Researcher: The target is a carrier domain-containing protein from Planctomycetota bacterium: MVSVSQVALMIEEAIQAVPGSVDDSIRLGNLDGWDSMGLVIFIELVKEKAGAELSVHGLRACGSCADVQQLILAADSN

The starting antibody Fv, with heavy (HC) and light (LC) chains each numbered sequentially, is: VH: QVQLVQSGAELKKPGSSVKVSCKASGYTFTDGFMNWVKQAPGQGLEWIGRIDPEDDNTHYNQDFKDKATLTVDKSTNTAYMELSSLRSEDTAVYYCARNESIYFDDWGQGTLVTVSS VL: DIQMTQSPSTLSASVGDRVTITCKASENIYKFLSWYQQKPGKAPKLLIYGASNLQTGVPSRFSGSGSGTDFTLTISSLQPDDFATYYCGQIYASTATFGQGTKVEVK

Predicted complex (target, then binder):
């Protein structure tokens, strides 16, 4: 199962942020690079690493890494 | 089916500007990004930049940020690239190319811009 | 920026040959590498996305492999229609980049 910390690392990779700059508690709306291309890259990373298929609509609704974790877990159980 | 149709060839003098159009059809125009790519005669492909039609957000190759300006008109499903202060090295074929994910799915037919005195 | 280095720059081959083109990224791009084919006077055409997935309508003699930084395009038995220039490309980074191209020409 993907953890909230693993979600933060994948977001960090997707937006090519400085290592360690995305922590579990960050508000995603405040995160530079978490925008249209960042979301597209994240969707592809999640597909590659976890096999789950997410949508841009679902990700735009997430305010936190925990919200994203729940979205991934819901997609995985399908 | 997705189609990207570009405006016709342009012959320009140094110091002038040109605006190339790319009309999109066959998909929801805001579902993806519009990119522009330069190919100088006998050369490879060089990415110029992209625009997100959803919010007009742009990202440019650093080499083109003072040369190219990207815009869209959502009412006509048309993307534009304007090149300013044209010089002979701006002579090239310019392509529009669409990405919805992380690869260029669809390409326009190309627009030849020739800059000569 | 992620630099993409293709080799060889030019490749002479005959119909029926097995052709291999390589592409190296300066940084890890996972499997987020695409291959494009371009014929003279025409736009590039997507052949392979995600390193190994054939685009619709692409003949099965084309295949792609690799991940991370090292990628390969293979044509198992070259056909007359395959004489063209091939580019690898990525848009994983904020600045999209292409390899310098590989021209496959008649031996």
């Amino acid at each position: 199962m993907v953890s909230v910390s693993q979600v933060a690392l994948m977001i960090e990779e997707a937006i090519q942020a400085v290592p360690g700059s995305v922590d579990d508690s960050i508000r995603l709306g405040n995160l530079d690079g978490w925008d249209s291309m960042g979301l597209v890259i994240f969707i592809e990373l999640v597909k590659e690493k976890a096999g789950a298929e997410l949508s841009v609509h679902g990700l735009r609704a997430c305010g936190s890494c925990a919200d994203v974790q729940q979205l991934i877990l819901a997609a995985d159980s399908n | 089916q997705v189609q990207l149709v570009q405006s016709g060839a342009e012959l320009k003098k140094p110091g002038s500007s040109v605006k190339v159009s790319c009309k999109a059809s066959g998909y929801t125009f805001t579902d993806g990004f519009m990119n522009w790519v330069k190919q100088a005669p006998g050369q490879g492909l060089e990415w110029i930049g992209r625009i997100d039609p959803e919010d007009d957000n742009t990202h440019y190759n650093q080499d083109f940020k003072d040369k190219a300006t990207l815009t869209v008109d959502k009412s006509t499903n048309t993307a534009y690239m304007e090149l300013s202060s044209l010089r002979s090295e701006d002579t090239a074929v310019y392509y529009c190319a669409r990405n919805e994910s992380i690869y260029f799915d669809d390409w326009g037919q190309g627009t030849l811009v020739t800059v000569s005195s | 920026d992620i630099q993409m280095t293709q080799s060889p720059s030019t490749l002479s081959a005959s119909v029926g040959d097995r052709v291999t083109i390589t592409c190296k990224a300066s940084e890890n791009i996972y499997k987020f590498l695409s291959w494009y084919q371009q014929k003279p006077g025409k736009a590039p055409k997507l052949l392979i996305y995600g390193a190994s997935n054939l685009q619709t309508g692409v003949p099965s003699r084309f295949s792609g492999s690799g991940s991370g930084t090292d990628f390969t395009l293979t044509i198992s038995s070259l056909q007359p229609d395959d004489f063209a220039t091939y580019y690898c490309g990525q848009i994983y980074a904020s600045t999209a980049t292409f390899g310098q191209g590989t021209k496959v020409e008649v031996k």

Modeller: All structures, and all effects on binding, are computed rather than measured.

Researcher: The first step puts tyrosine in place of HC Phe33, which lies against target Ser36, Met37 and Val40, and glycine in place of LC Ala93, which grazes target Gln16. What happens?

Modeller: The pair ranks far worse. No reliable complex emerges, so contacts cannot explain it, and neither mutation can be singled out.

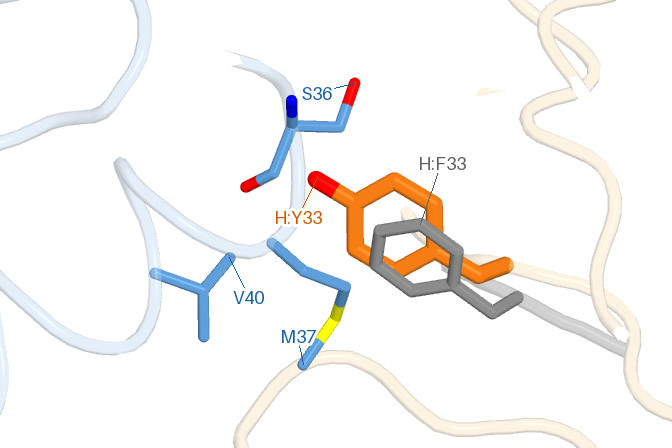
Tyrosine (orange) in place of HC Phe33 (gray), with target Ser36, Met37 and Val40 (blue). Each close-up shows one of several predicted models, with close polar atoms joined by dashes; the text follows the consensus of the predictions, so the two can differ.

Researcher: LC Tyr30 hydrogen-bonds to target Glu13 and touches target Leu45 and Lys49. What about arginine in its place?

Modeller: Predicted affinity is about unchanged, and the baseline stays. Arginine forms a salt bridge with target Glu13, and the binder shifts, gaining salt bridges elsewhere but losing hydrogen bonds to target Ser36 and Gln16. The gains and losses may cancel.

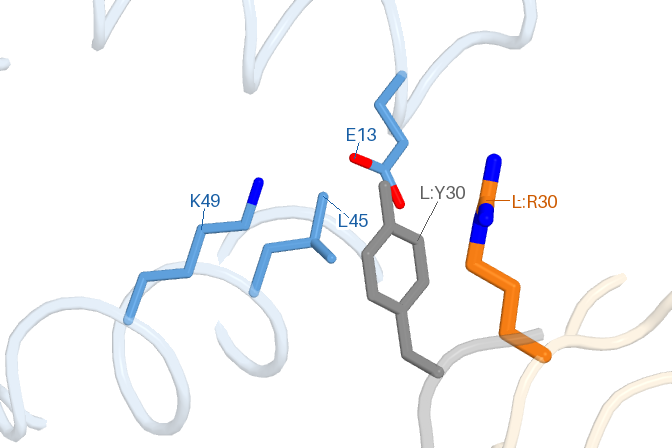
Arginine in place of LC Tyr30, with target Glu13, Leu45 and Lys49.

Researcher: And tyrosine in place of HC Phe33 again, now with valine in place of LC Ala96, which has no lasting target contact?

Modeller: The calculation strongly disfavors it. Again the binder cannot be placed reliably. Tyrosine is common to both pairs, but neither isolates it.

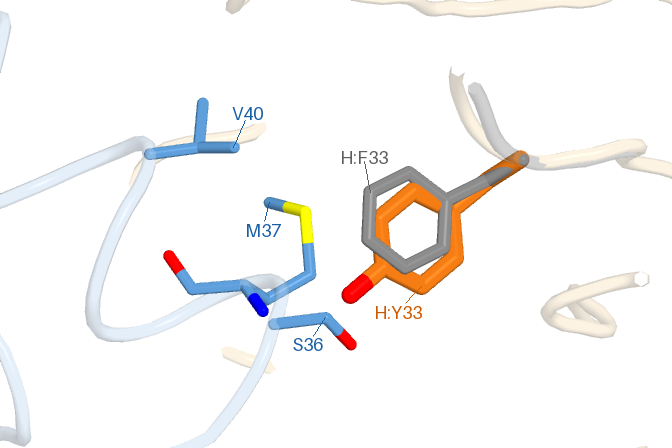
Tyrosine in place of HC Phe33, overlaid on the earlier pose, with target Ser36, Met37 and Val40.

Researcher: What does arginine do in place of LC Ser94, which only brushes target Gln16?

Modeller: It is predicted to bind better and becomes the baseline. Arginine forms a salt bridge with target Asp35 and a hydrogen bond to the backbone of target Gly33, probably because it has the reach and charge that serine lacks. LC Phe32 also gains contact with target Glu48, while LC Tyr92 loses its backbone hydrogen bond to target Gln16.

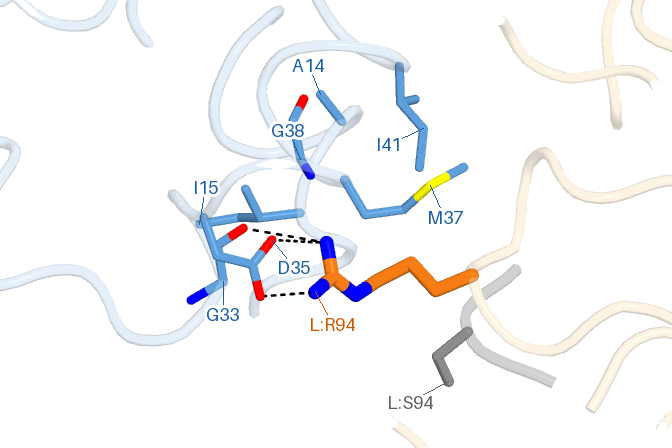
Arginine in place of LC Ser94, with target Gly33, Asp35 and their neighbours.

Researcher: LC Phe32 now rests on target Glu44, Leu45 and Glu48. How does histidine fare in its place?

Modeller: Predicted affinity falls sharply. Of those contacts, only target Leu45 remains. A smaller, more polar ring probably makes a poor cover for the leucine and the glutamates' hydrocarbon stems on this helix.

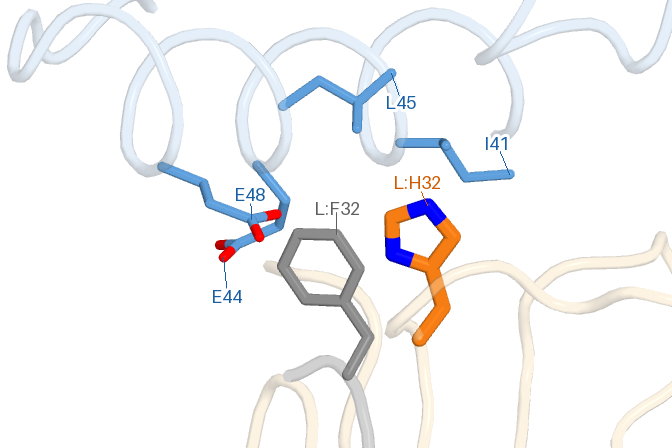
Histidine in place of LC Phe32, with target Ile41, Glu44, Leu45 and Glu48.

Researcher: What about alanine in place of LC Arg94, the partner of target Gly33 and Asp35?

Modeller: It ranks worse. Alanine merely skims target Gln16, and LC Phe32 loses target Glu48. The missing salt bridge and hydrogen bond are the likely cause.

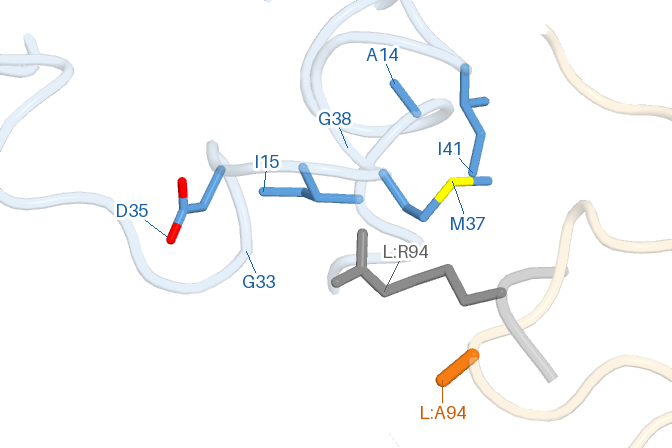
Alanine in place of LC Arg94, with target residues including Gly33 and Asp35.

Researcher: And asparagine in place of that same LC Arg94?

Modeller: The modelled interaction gets weaker. Asparagine can donate hydrogen bonds, yet here it only grazes target Gln16. Polarity without length or charge seems insufficient.

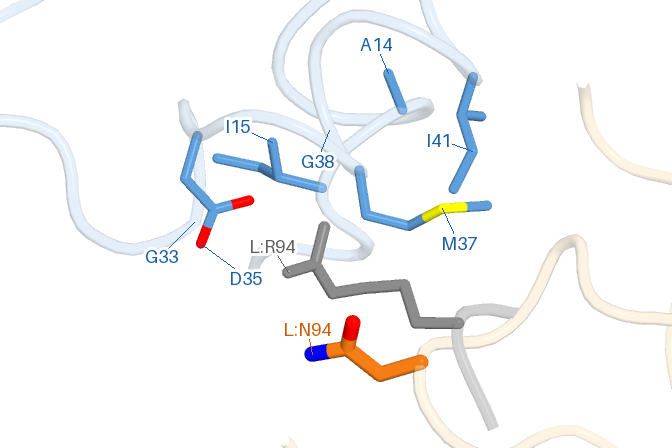
Asparagine in place of LC Arg94, with target residues including Gly33 and Asp35.

Researcher: Next come threonine in place of HC Arg50, which lies against target Met37, and tryptophan in place of HC Glu100, which hardly reaches target Val40. The result?

Modeller: The pair is predicted to bind worse. Both new residues make only glancing contacts. HC Trp47 picks up target Met37, but HC Phe33 loses it, and HC Asp52 loses its hydrogen bond to target Ser36. Disturbing this patch may be the cost, though either mutation could be responsible.

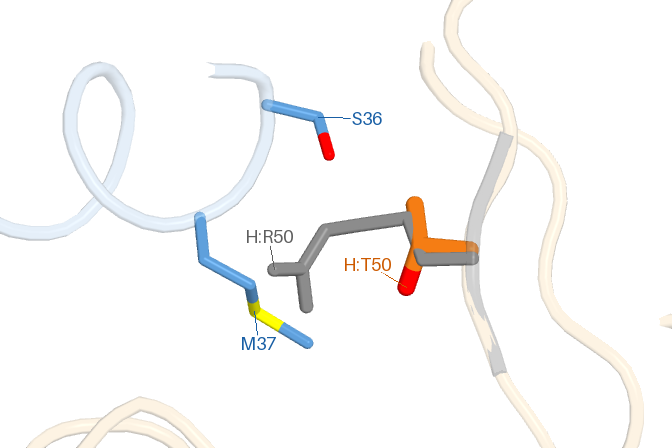
Threonine in place of HC Arg50, with the old binder overlaid on the new pose beside target Ser36 and Met37.

Researcher: What about tryptophan in place of LC Phe32, against target Glu44, Leu45 and Glu48?

Modeller: It ranks far worse. Tryptophan keeps the first two contacts, and new ones appear elsewhere, but hydrogen bonds vanish between LC Tyr30 and target Glu13, and between HC Asp52 and target Ser36. The larger ring probably pushes the interface out of register.

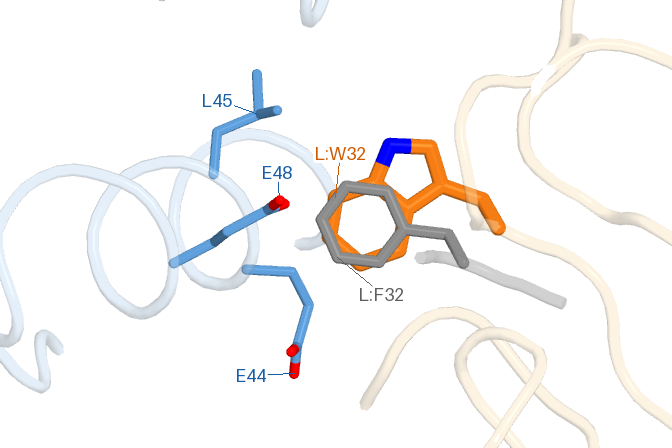
Tryptophan in place of LC Phe32, with target Glu44, Leu45 and Glu48.

Researcher: Suppose glycine goes in place of LC Ala93, near target Gln16, and threonine in place of LC Arg94, which holds target Gly33 and Asp35?

Modeller: Predicted affinity falls. Both residues just brush target Gln16, although LC Tyr92 regains its backbone hydrogen bond there. Losing arginine's contacts could account for this, as in the single replacements; glycine's share is unknown.

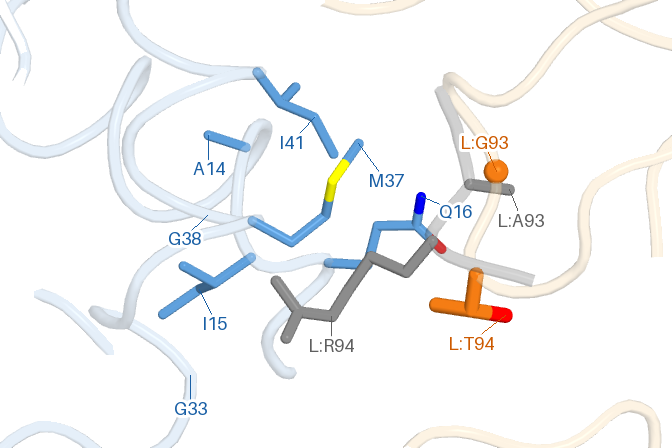
Threonine in place of LC Arg94 and glycine in place of LC Ala93, with target Gln16, Gly33 and their neighbours.

Researcher: What does tyrosine in place of HC Phe33 do alone, at target Ser36, Met37 and Val40?

Modeller: It is disfavored by the calculation. It keeps those contacts and adds a hydrogen bond to the backbone of target Ser36, so the contacts don't explain the result. An added hydrogen bond need not be a net gain.

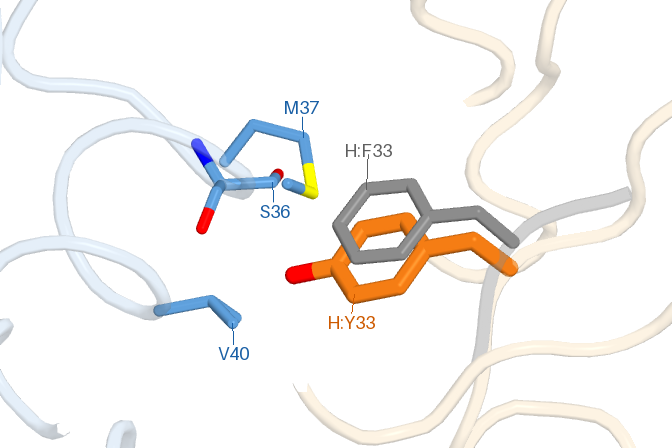
Tyrosine in place of HC Phe33, with target Ser36, Met37 and Val40.

Researcher: And proline in place of HC Phe33, facing the same patch?

Modeller: The modelled interaction gets stronger, and proline joins the baseline. It only lightly touches target Ser36 and Met37, but HC Ile102 now meets target Met37 and Val40, and LC Tyr30 reaches target Glu48. Removing the bulky ring may let other residues settle closer, and proline may also constrain its loop.

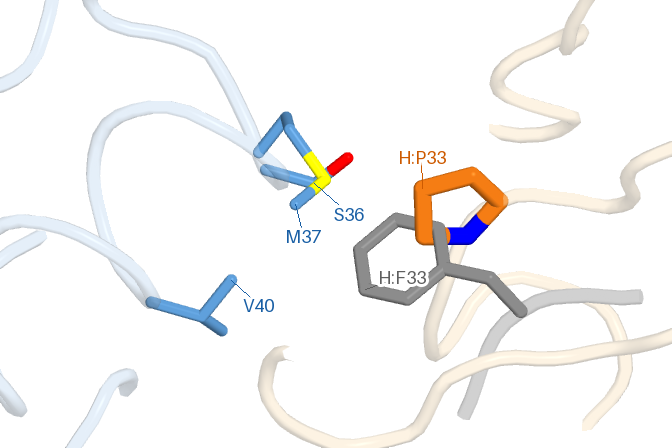
Proline in place of HC Phe33, with target Ser36, Met37 and Val40.

Researcher: The next step has isoleucine in place of HC Met34 and lysine in place of HC Asn57. Neither old residue consistently touches the target. How does it rank?

Modeller: It ranks better, and both are carried forward. HC Lys57 forms a salt bridge with target Asp32, HC Ile34 makes no lasting contact, and HC Ile102 loses target Met37. The new charge pair is a plausible contributor, but the mutations are not separated.

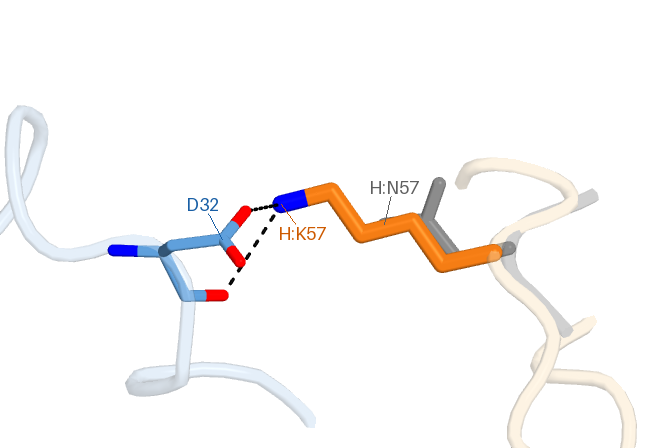
Lysine in place of HC Asn57, with target Asp32.

Researcher: What about leucine in place of HC Glu54, which has no regular target contact, with methionine in place of LC Ile91, which sits against target Met37?

Modeller: Predicted affinity rises, and the baseline takes both. HC Leu54 grazes target Arg60, LC Met91 keeps the contact with target Met37, and LC Arg94 loses one with target Ile41. These contacts offer no clear explanation, and neither mutation can take the credit alone.

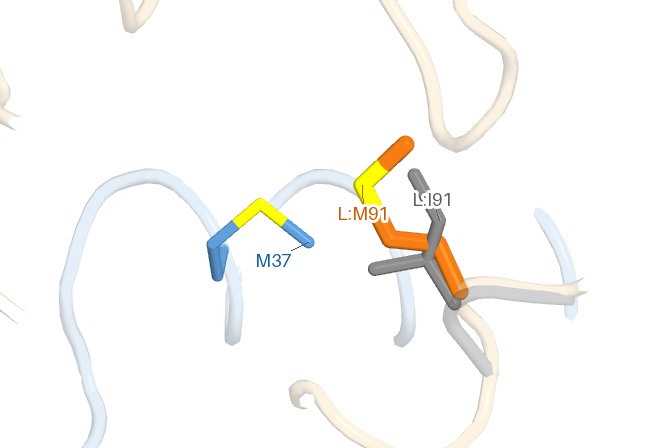
Methionine in place of LC Ile91, with target Met37.

Researcher: LC Tyr30 now hydrogen-bonds to target Glu13 and Lys49 and lies along target Leu45 and Glu48, the last of which LC Lys31 skims. What follows from glutamate in place of LC Tyr30 and arginine in place of LC Lys31?

Modeller: The modelled interaction gets much weaker. LC Arg31 forms a salt bridge with target Glu48, but LC Glu30 loses the tyrosine's contacts and brings a negative charge close to target Glu13. Repulsion and lost packing probably outweigh the bridge, though neither mutation is isolated.

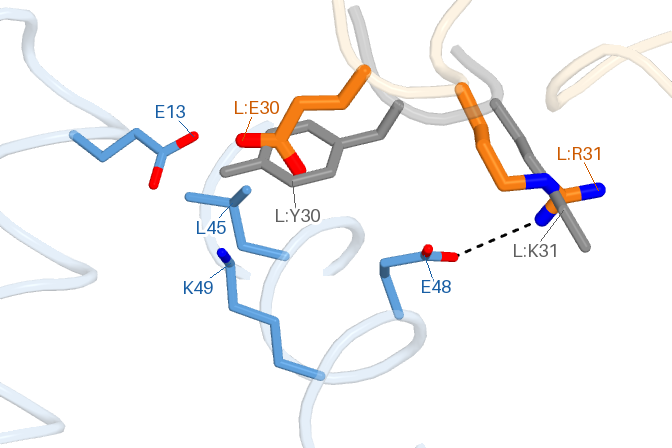
Glutamate in place of LC Tyr30 and arginine in place of LC Lys31, with target Glu13, Leu45, Glu48 and Lys49.

Researcher: How about leucine in place of both HC Ile102, which touches target Val40, Ile41 and Glu44, and LC Phe32, which covers target Glu44, Leu45 and Glu48?

Modeller: It ranks about level, so the baseline is kept. HC Leu102 preserves the isoleucine's contacts, while LC Leu32 retains only target Glu44. At least in this pairing, nonpolar character and moderate size may matter more than an aromatic ring.

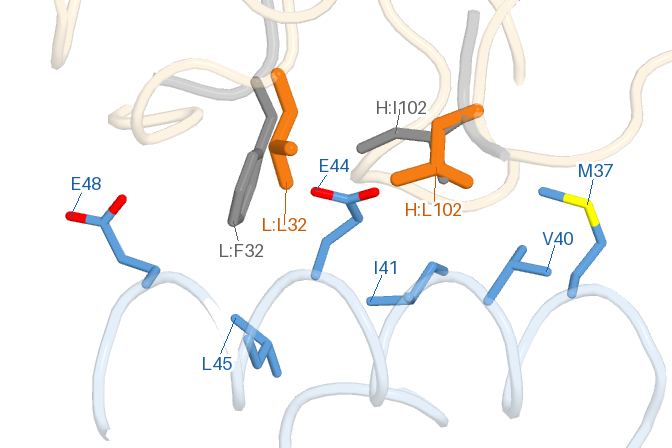
Leucine in place of HC Ile102 and LC Phe32, with target Val40, Ile41, Glu44, Leu45 and Glu48.

Researcher: Then tyrosine goes in place of LC Phe32, on that same helix, and isoleucine in place of LC Arg94, which now engages target Gln16, Asp35 and the backbones of target Ala14 and Gly33. What is predicted?

Modeller: The pair is predicted to bind far worse, with no dependable structure to inspect. Isoleucine cannot make arginine's polar bonds, and tyrosine's hydroxyl may fit poorly, but their shares are unknown.

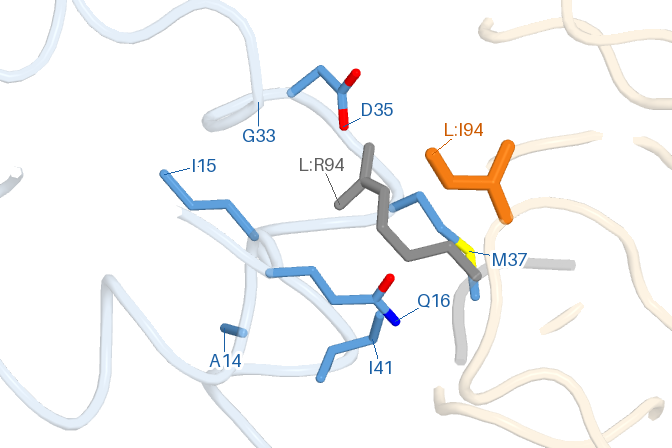
Isoleucine in place of LC Arg94, with target Ala14, Gln16, Gly33 and Asp35.

Researcher: What about aspartate in place of HC Pro33, now resting on target Met37, and serine in place of HC Ile102, against target Val40, Ile41 and Glu44?

Modeller: Predicted affinity falls steeply. Aspartate hydrogen-bonds to target Ser36, but serine scarcely reaches target Met37 and Val40. Despite some gains elsewhere, HC Ser101 loses its hydrogen bond to target Glu44, and LC Phe32 loses target Leu45. Together, these small polar residues probably cover the hydrophobic patch poorly.

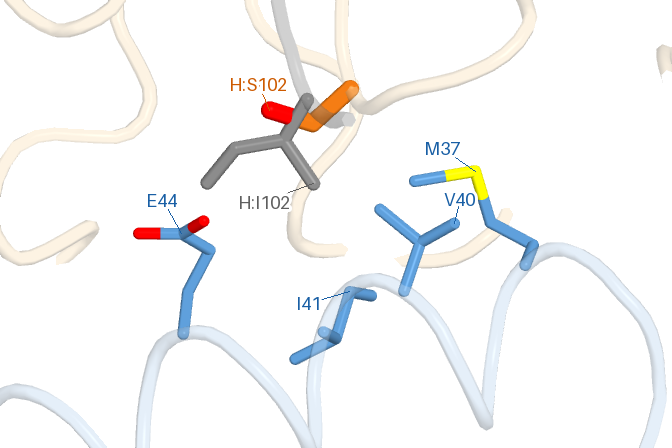
Serine in place of HC Ile102, with target Met37, Val40, Ile41 and Glu44.

Researcher: Which design is best overall?

Modeller: The baseline carrying HC Pro33, Ile34, Leu54 and Lys57 with LC Met91 and Arg94. It ranks far better than the start, and its interface is predicted with confidence.

Its sequence is: VH: QVQLVQSGAELKKPGSSVKVSCKASGYTFTDGPINWVKQAPGQGLEWIGRIDPLDDKTHYNQDFKDKATLTVDKSTNTAYMELSSLRSEDTAVYYCARNESIYFDDWGQGTLVTVSS VL: DIQMTQSPSTLSASVGDRVTITCKASENIYKFLSWYQQKPGKAPKLLIYGASNLQTGVPSRFSGSGSGTDFTLTISSLQPDDFATYYCGQMYARTATFGQGTKVEVK

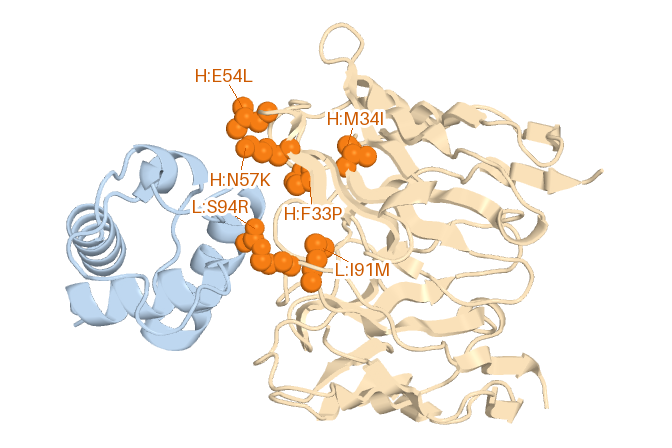
The final complex, with the target pale blue, the binder pale orange and side chains that differ from the start as orange spheres.

Researcher: What does this target want from a binder?

Modeller: The predictions favor nonpolar cover for the target helix from Met37 to Leu45. That means isoleucine at HC 102 and phenylalanine at LC 32, with paired leucines tolerated. HC Pro33, HC Arg50 and LC Met91 surround target Met37, and compact proline is preferred to an aromatic ring at HC 33.

Around that core, they favor matched polar partners. LC 94 calls for arginine, long and positive, to reach target Asp35 and nearby backbone. LC Tyr30 bonds to target Glu13 and Lys49, HC Asp52 to target Ser36, and HC Ser101 to target Glu44, while LC Tyr92 spans target Glu13 and Ile41. HC Lys57 may help, though its salt bridge is not among the final design's main contacts.

They disfavor histidine or tryptophan at LC 32, tyrosine at HC 33 and short neutral residues at LC 94. Paired mutations also suggest avoiding negative charge beside target Glu13 and small polar side chains over the hydrophobic patch.